# Mutational analysis of a minibinder against a Brix domain protein

The target, a probable Brix domain-containing ribosomal biogenesis protein from Methanobacteriaceae, has the sequence: MLITTSRKPSQRTRSFCKSLNRVLKSEYTNRGKMSIRDVLLKSSESGFNKTAIISETKGNPSRIDFYDKKGDILISLDVTVSVPVSKGRVKKRDLAFRCEVDDLSNLGEKLVEILDIPKCRDDSKQENILLLKKGNSEKKAVLKFYDSNGEDTGPRIYILKTGDCKSGFVL

The starting design, a helical minibinder of 63 residues, has the sequence: MTLQEEKRAFYARFARELGRPLTEAEKDAYSRFNLYAGSKVEQGEITEEEYAAQLDAFMRSLQ

In silico complex, binder last:
Amino acid sequence: MLITTSRKPSQRTRSFCKSLNRVLKSEYTNRGKMSIRDVLLKSSESGFNKTAIISETKGNPSRIDFYDKKGDILISLDVTVSVPVSKGRVKKRDLAFRCEVDDLSNLGEKLVEILDIPKCRDDSKQENILLLKKGNSEKKAVLKFYDSNGEDTGPRIYILKTGDCKSGFVL
Amino acid sequence: MTLQEEKRAFYARFARELGRPLTEAEKDAYSRFNLYAGSKVEQGEITEEEYAAQLDAFMRSLQ
């Protein structure tokens, strides 16, 4: 997956993108003067099937748009994020996805496909996973990474809302 | 206009003009055209008039 930002990103947004790049099978690139079309072309030319663009509000990451190769949005996440100081290692090739609750199964299935992370069937596994869990009353869901020792690592992503751009045809 | 809005408008126009939805192959072909030709317009390599002519040629190739 290619990861980039809106234009003129804050240091917080750059740090968040770098923290994602440490735990995902991804490449981070500076946005520069690239249009969205330029970003999608660069992603395809680099051999990626997916592109993530992180936008910000008042210098904080606030939205993640996931694009396919066609330039269609697969899902959009309205977010708040936390980047912890702990930077334990994730084995990216062996990273597995676990969803804590059935209510999030549709979101979980989309993330499995988009992030190219296989589902974990072992409910007791606590190491080298991406966990999707239920949020509080203000936050729909939380994404958490656990390193190869089972400790918190990488960014936390608090999902406030989800949306998609369905390519519907009307006759 | 966003990329998504532009693609949606094209799909609706095409479906109306031909009386059918686009196939998945046609959507893929338009998506490639839109990325390459749209990028060239944004970079100033082609004019809006050149883009419109290329879009018309693309439309004829689908018919």

The site on the target combines a helix, bearing charged Arg37 and Asp38 beside hydrophobic Leu40 and Leu41, with a loop that includes Lys70, Gly71, Asp72 and Ile73. The binder faces it with helices 1 and 2. All structures and effects reported here come from computed predictions of the interface, not from measurement. Every mutation is made in the binder, and each mutant is compared with the template, the best design so far.

1. Gln4 to Met, Tyr36 to Lys and Gln43 to Met alter residues that respectively hydrogen-bond to the target's Gly71 backbone, rest against its Leu41 and hydrogen-bond to its Asp38. The combination is predicted to reduce affinity. No reliable binding mode emerges; the lost glutamine hydrogen bonds may contribute, but the three effects cannot be separated.

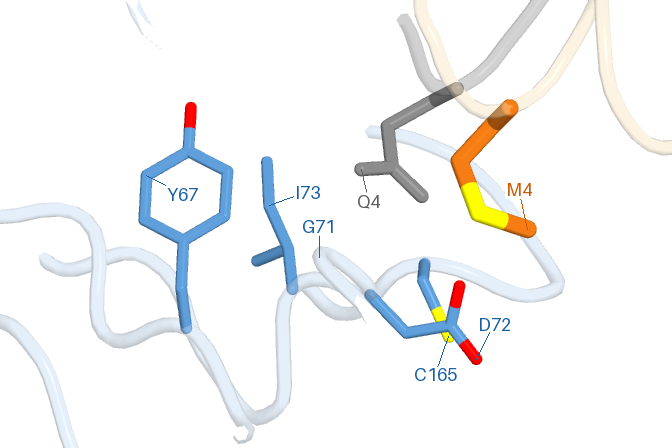
Gln4 to Met near target Gly71, Asp72 and Ile73, with the old side chain gray, the new one orange and target residues blue. In every panel, a dashed line is a polar contact in that particular model; some don't hold up in repeat predictions, and the text doesn't count them.

2. Asn34 to Tyr changes a helix 2 residue that hydrogen-bonds to target Arg37 through both backbone and side chain. The expectation is that binding weakens greatly. The complex becomes uncertain, probably because a bulky ring cannot reproduce the small amide's fit against arginine.

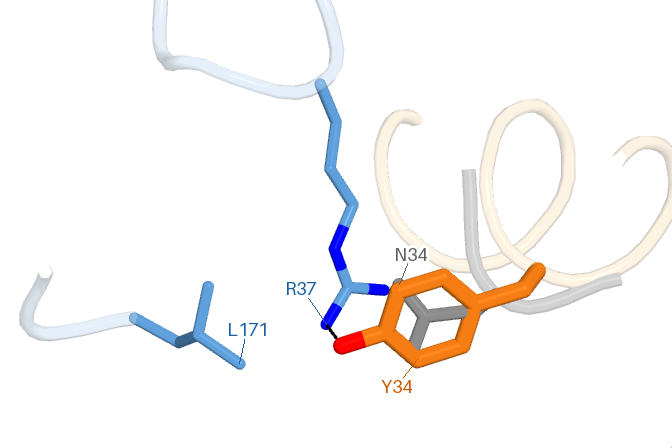
Asn34 to Tyr, with target Arg37 and Leu171.

3. Lys27 to Glu reverses a helix 2 charge that has no persistent target partner. Judged against the template, predicted binding is about the same, and the mutation is set aside. Glutamate also finds no lasting partner, which may explain the tolerance.

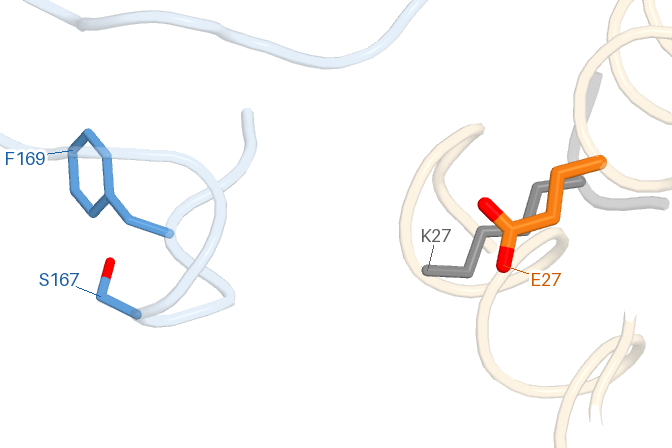
Lys27 to Glu, with target Ser167 and Phe169.

4. Glu6 to Ile in helix 1 and Asp28 to Ser in helix 2 replace the salt-bridge partners of target Arg37 and Lys70, respectively. Modeling suggests a large loss of affinity. The binder cannot be placed reliably, plausibly because neither new side chain complements a positive charge.

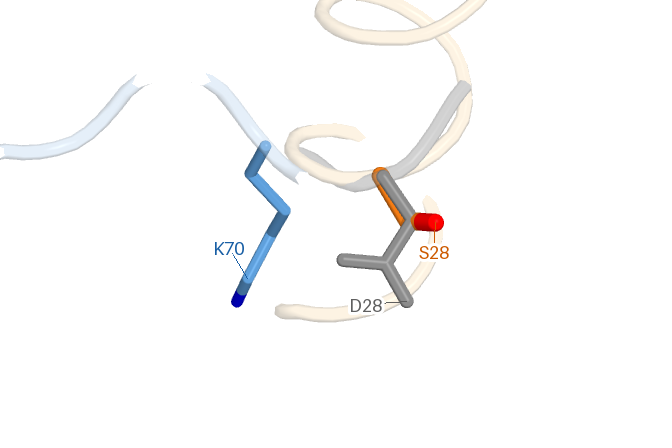
Asp28 to Ser, overlaid on the template pose beside target Lys70.

5. Arg8 to Phe, Tyr11 to Asn and Gly38 to Asp come together. Arg8 grazes target Cys165 and Lys166, Tyr11 has no stable contact, and Gly38 brushes target Arg37. In the computed complex, the change sharply reduces affinity. No dependable arrangement is found, and such light original contacts do not identify a cause.

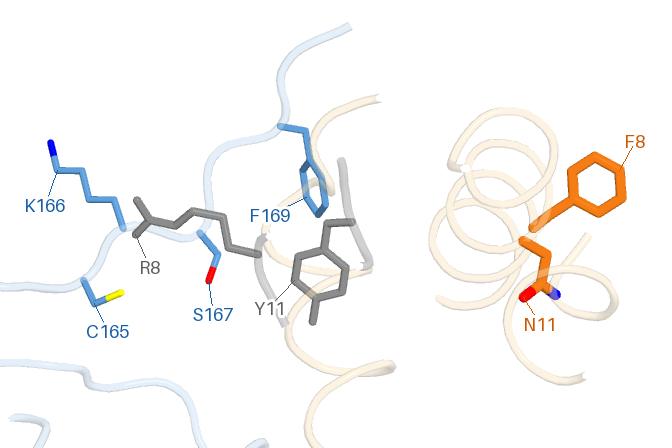
Arg8 to Phe and Tyr11 to Asn, overlaid on the template pose near target Cys165, Lys166 and Phe169.

6. Gln4 to Leu, Arg20 to Leu and Ser31 to Thr affect, in turn, the partner of the target's Gly71 backbone, a loop residue without lasting contacts and a residue lying against target Lys70. Binding is expected to be much weaker. The docking is unresolved; leucine's inability to replace the Gln4 hydrogen bond is one possible cause.

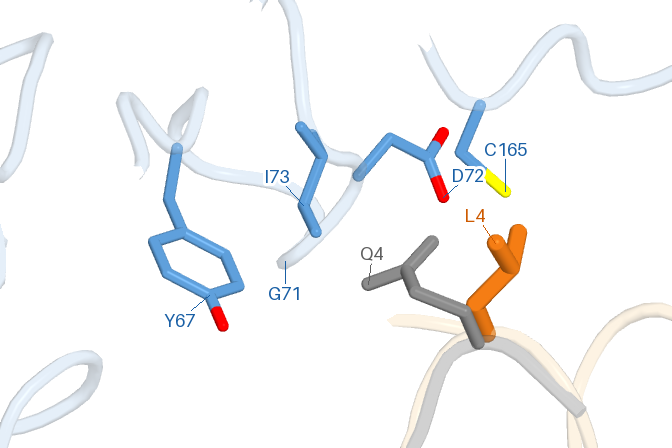
Gln4 to Leu, overlaid on the template pose near target Gly71, Asp72 and Ile73.

7. Gln4 to Glu, Lys7 to Arg and Tyr11 to Lys all lie in helix 1. Gln4 and Lys7 hydrogen-bond to the target loop's backbone, Lys7 also pairs with target Asp72, and Tyr11 has no regular partner. Relative to the template, predicted binding is greatly diminished. No clear orientation results, perhaps because glutamate lacks glutamine's hydrogen-bond donor or arginine fits the loop differently.

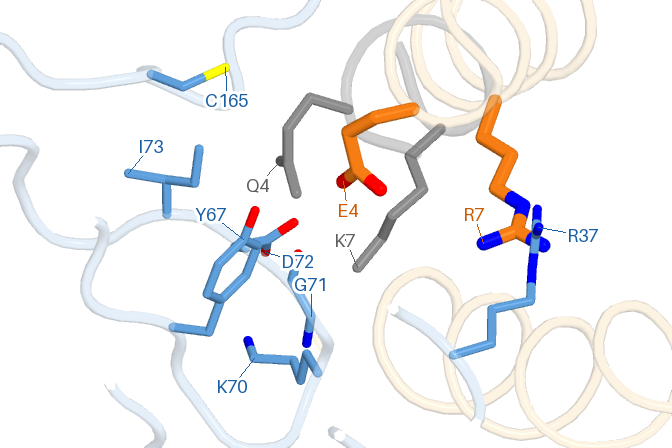
Gln4 to Glu and Lys7 to Arg, overlaid on the template pose near target Lys70, Gly71 and Asp72.

8. Leu22 to Met, in a binder loop, accompanies Lys27 to Glu; neither original residue touches the target consistently. Modeling suggests that the binder gains affinity, and this mutant becomes the template. Neither new residue makes a lasting contact, so the contacts leave the gain unexplained. Since Glu27 alone is neutral, Met22 appears to matter, by itself or in combination.

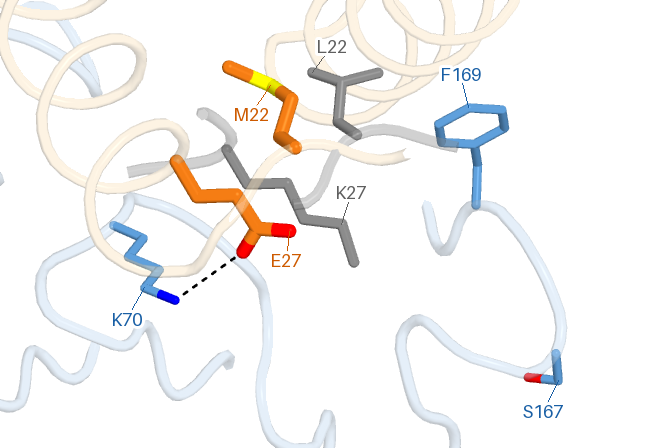
Leu22 to Met and Lys27 to Glu, with target Lys70, Ser167 and Phe169.

9. Tyr36 to Arg replaces a helix 2 ring that only grazes target Leu41 in this template. The change is computed to be roughly affinity-neutral and is not kept. Arginine touches the same leucine just as lightly, suggesting that the ring contributes little here.

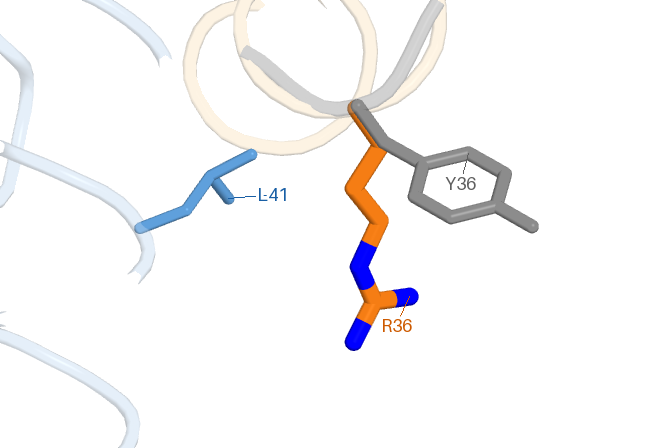
Tyr36 to Arg beside target Leu41.

10. Gln4 to Glu, Arg8 to Asn and Asp28 to Ala are combined. Gln4 engages target Gly71 through Ile73, Arg8 now hydrogen-bonds to the target's Cys165 backbone and lies against its Phe169, and Asp28 pairs with target Lys70. The prediction is that binding weakens severely. Glu4 instead rests against target Cys165, while Asn8 and Ala28 merely brush target Cys165 and Lys70. The combined loss of polar bonds is the likely reason.

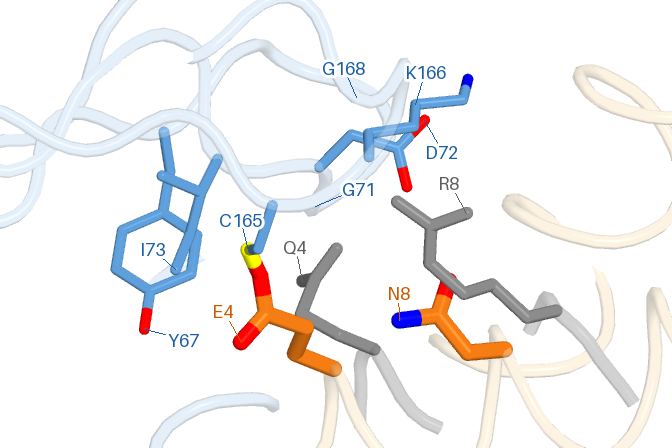
Gln4 to Glu and Arg8 to Asn, with target Gly71, Ile73 and Cys165.

11. Arg8 to Glu, Glu27 to Leu and Ser39 to Leu change, respectively, the partner of target Cys165 and Phe169, a residue without stable contacts and a hydrogen-bond partner of target Asp38. Against the template, modeled binding is far poorer. The binder's placement is uncertain; charge reversal at position 8 or loss of the serine hydroxyl could contribute.

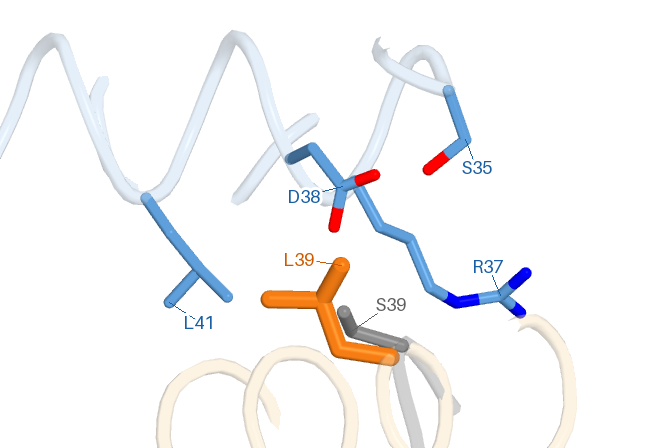
Ser39 to Leu, overlaid on the template pose near target Asp38 and Leu41.

12. Ser31 to Gly, Ser39 to Tyr and Gln43 to Glu fall along helix 2, where Ser31 lies against target Lys70 and the other two hydrogen-bond to target Asp38. Modeling indicates a gain in affinity, and all three enter the template. Tyr39 covers target Asp38 and Leu41, while Gly31 scarcely reaches target Lys70 and Glu43 brings a like charge near target Asp38. Elsewhere, binder Gln4 gains a hydrogen bond to the target's Ile73 backbone, binder Lys7 settles against target Gly71 and Asp72, and binder Asp28 loses its salt bridge. Aromatic packing and a closer fit to the loop may outweigh the electrostatic costs, although no single mutation can be credited.

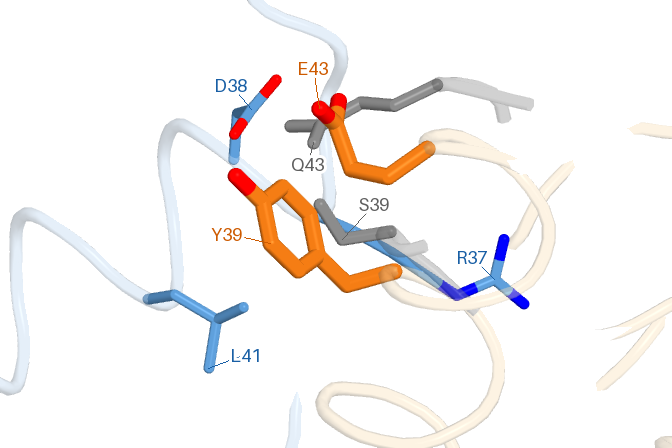
Ser39 to Tyr and Gln43 to Glu, with target Arg37, Asp38 and Leu41.

13. Leu35 to Tyr and Tyr36 to Trp enlarge neighbors in helix 2. Leu35 nestles among target Arg37, Leu40 and Leu41, and Tyr36 meets the last of these. The pair is predicted to be strongly affinity-reducing. No trustworthy complex forms, possibly because the larger rings crowd the target helix.

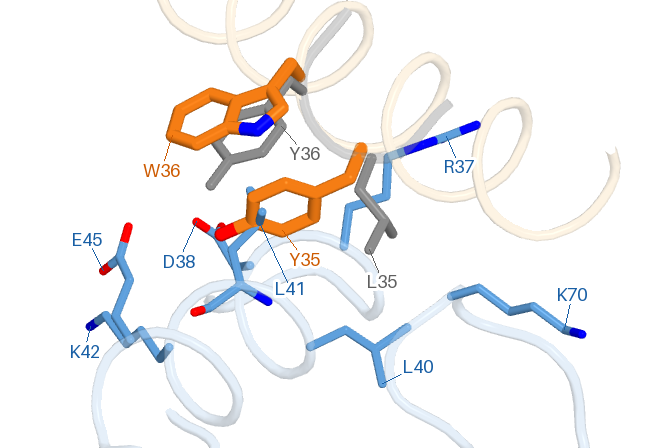
Leu35 to Tyr and Tyr36 to Trp, overlaid on the template pose near target Arg37, Leu40 and Leu41.

14. Glu6 to Ile, now alone, replaces a salt-bridge partner of target Arg37. Binding is expected to weaken greatly. The binder has no well-defined position, suggesting that this charge pair is an anchor for which a branched hydrocarbon cannot substitute.

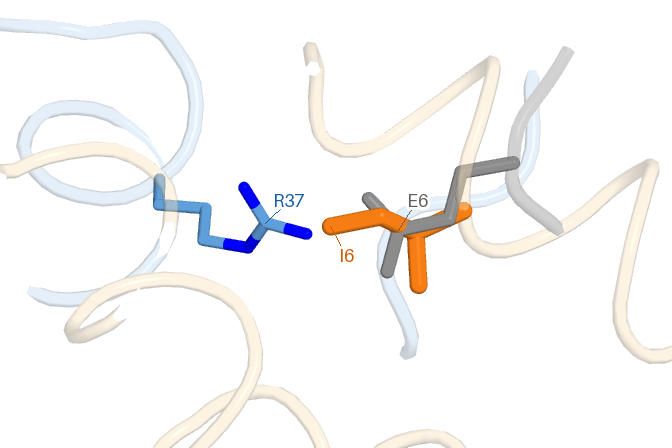
Glu6 to Ile, overlaid on the template pose beside target Arg37.

15. Gln4 to Asn shortens the side chain that hydrogen-bonds to the backbone of target Gly71 and Ile73. Compared with the template, computed binding is much diminished. The binding mode is uncertain even though the amide remains, so reach probably matters as well as chemistry.

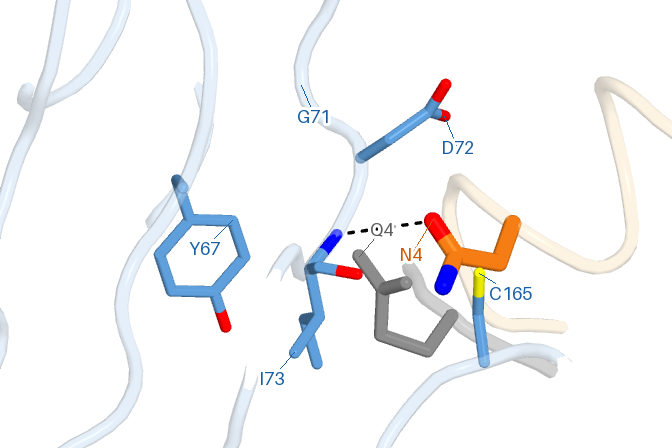
Gln4 to Asn, with target Gly71, Asp72 and Ile73.

16. Tyr51 to Trp enlarges a helix 3 residue with no sustained target contact. Modeling suggests that the binder loses affinity. Tryptophan makes no such contact either, so the interface offers no explanation; an effect on the binder's own packing is possible.

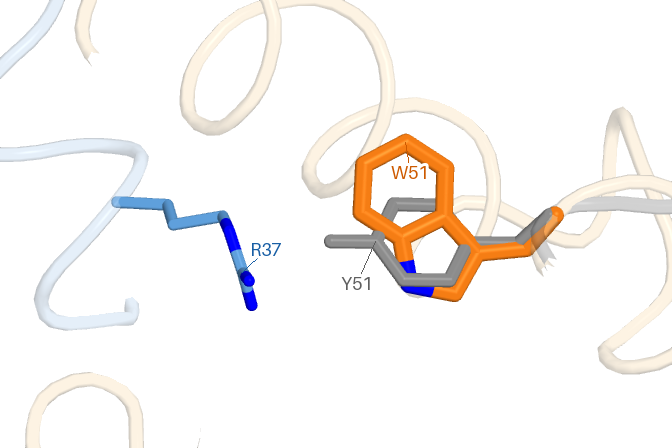
Tyr51 to Trp, with target Arg37.

17. Tyr11 to Trp accompanies Leu35 to Phe. In this template Tyr11 lies against target Asp72 and hydrogen-bonds to it, while Leu35 contacts target Arg37, Leu40 and Leu41. For the modeled complex, this is a large reduction in affinity. No secure placement is found, which could reflect the missing hydroxyl, crowding at position 35 or both.

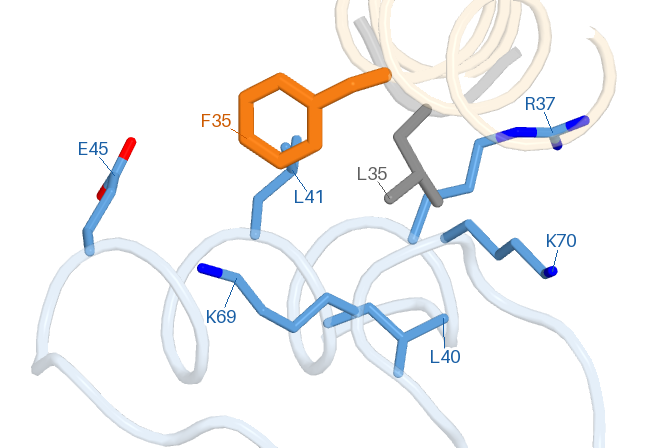
Leu35 to Phe, overlaid on the template pose near target Arg37, Leu40 and Leu41.

18. Tyr36 to Arg recurs, this time with the ring resting against target Leu41. The expectation is that binding strengthens, and the mutation is kept. Arg36 only skims that leucine, and binder Glu42 no longer sits close to the like charge of target Asp38. Reduced repulsion may explain the contrast with mutant 9, since a positive charge could be more useful once the binder carries Glu43.

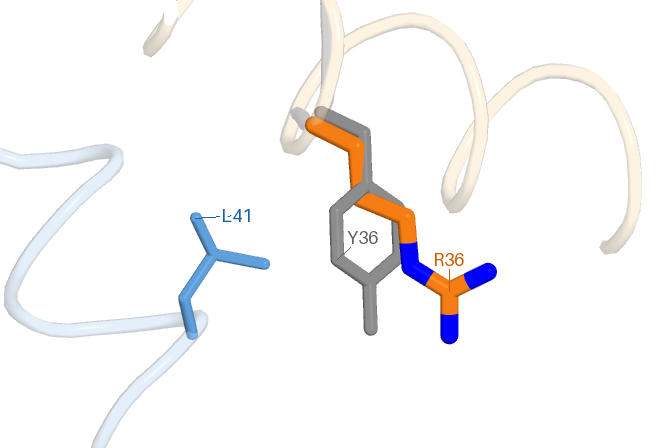
Tyr36 to Arg, with target Leu41.

Mutant 18 is the best design overall and is predicted to bind far better than the start. It carries Leu22 to Met, Lys27 to Glu, Ser31 to Gly, Tyr36 to Arg, Ser39 to Tyr and Gln43 to Glu, and its interface is modeled with confidence.

Its sequence is: MTLQEEKRAFYARFARELGRPMTEAEEDAYGRFNLRAGYKVEEGEITEEEYAAQLDAFMRSLQ

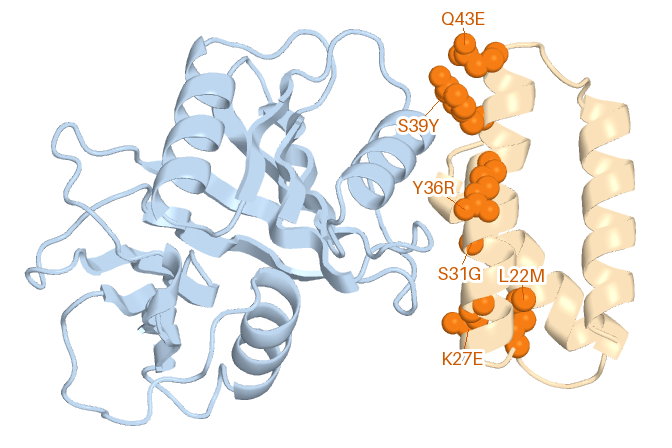
The final complex, with the target pale blue, the binder pale orange and side chains that differ from the start as orange spheres.

The predictions favor a binder that holds both the target's loop and its helix. At the loop, they favor glutamine at binder position 4, long enough to reach the backbone of target Gly71 and Ile73, with lysine at 7 and tyrosine at 11 engaging target Asp72. At the helix, they favor surrounding target Arg37 with glutamates at 6 and 42 and a compact asparagine at 34. Leucine at 35 and tyrosine at 39 cover the patch around target Leu41, while arginine at 36 helps only in the background containing Gly31, Tyr39 and Glu43.

The changes most clearly disfavored are shortening binder Gln4, exchanging Glu6 for a hydrophobic residue and placing a ring at 34; tryptophan at 51 carries a smaller predicted cost. Other replacements at 4 and aromatic residues at 35 also appear best avoided, although that evidence comes only from combined mutations.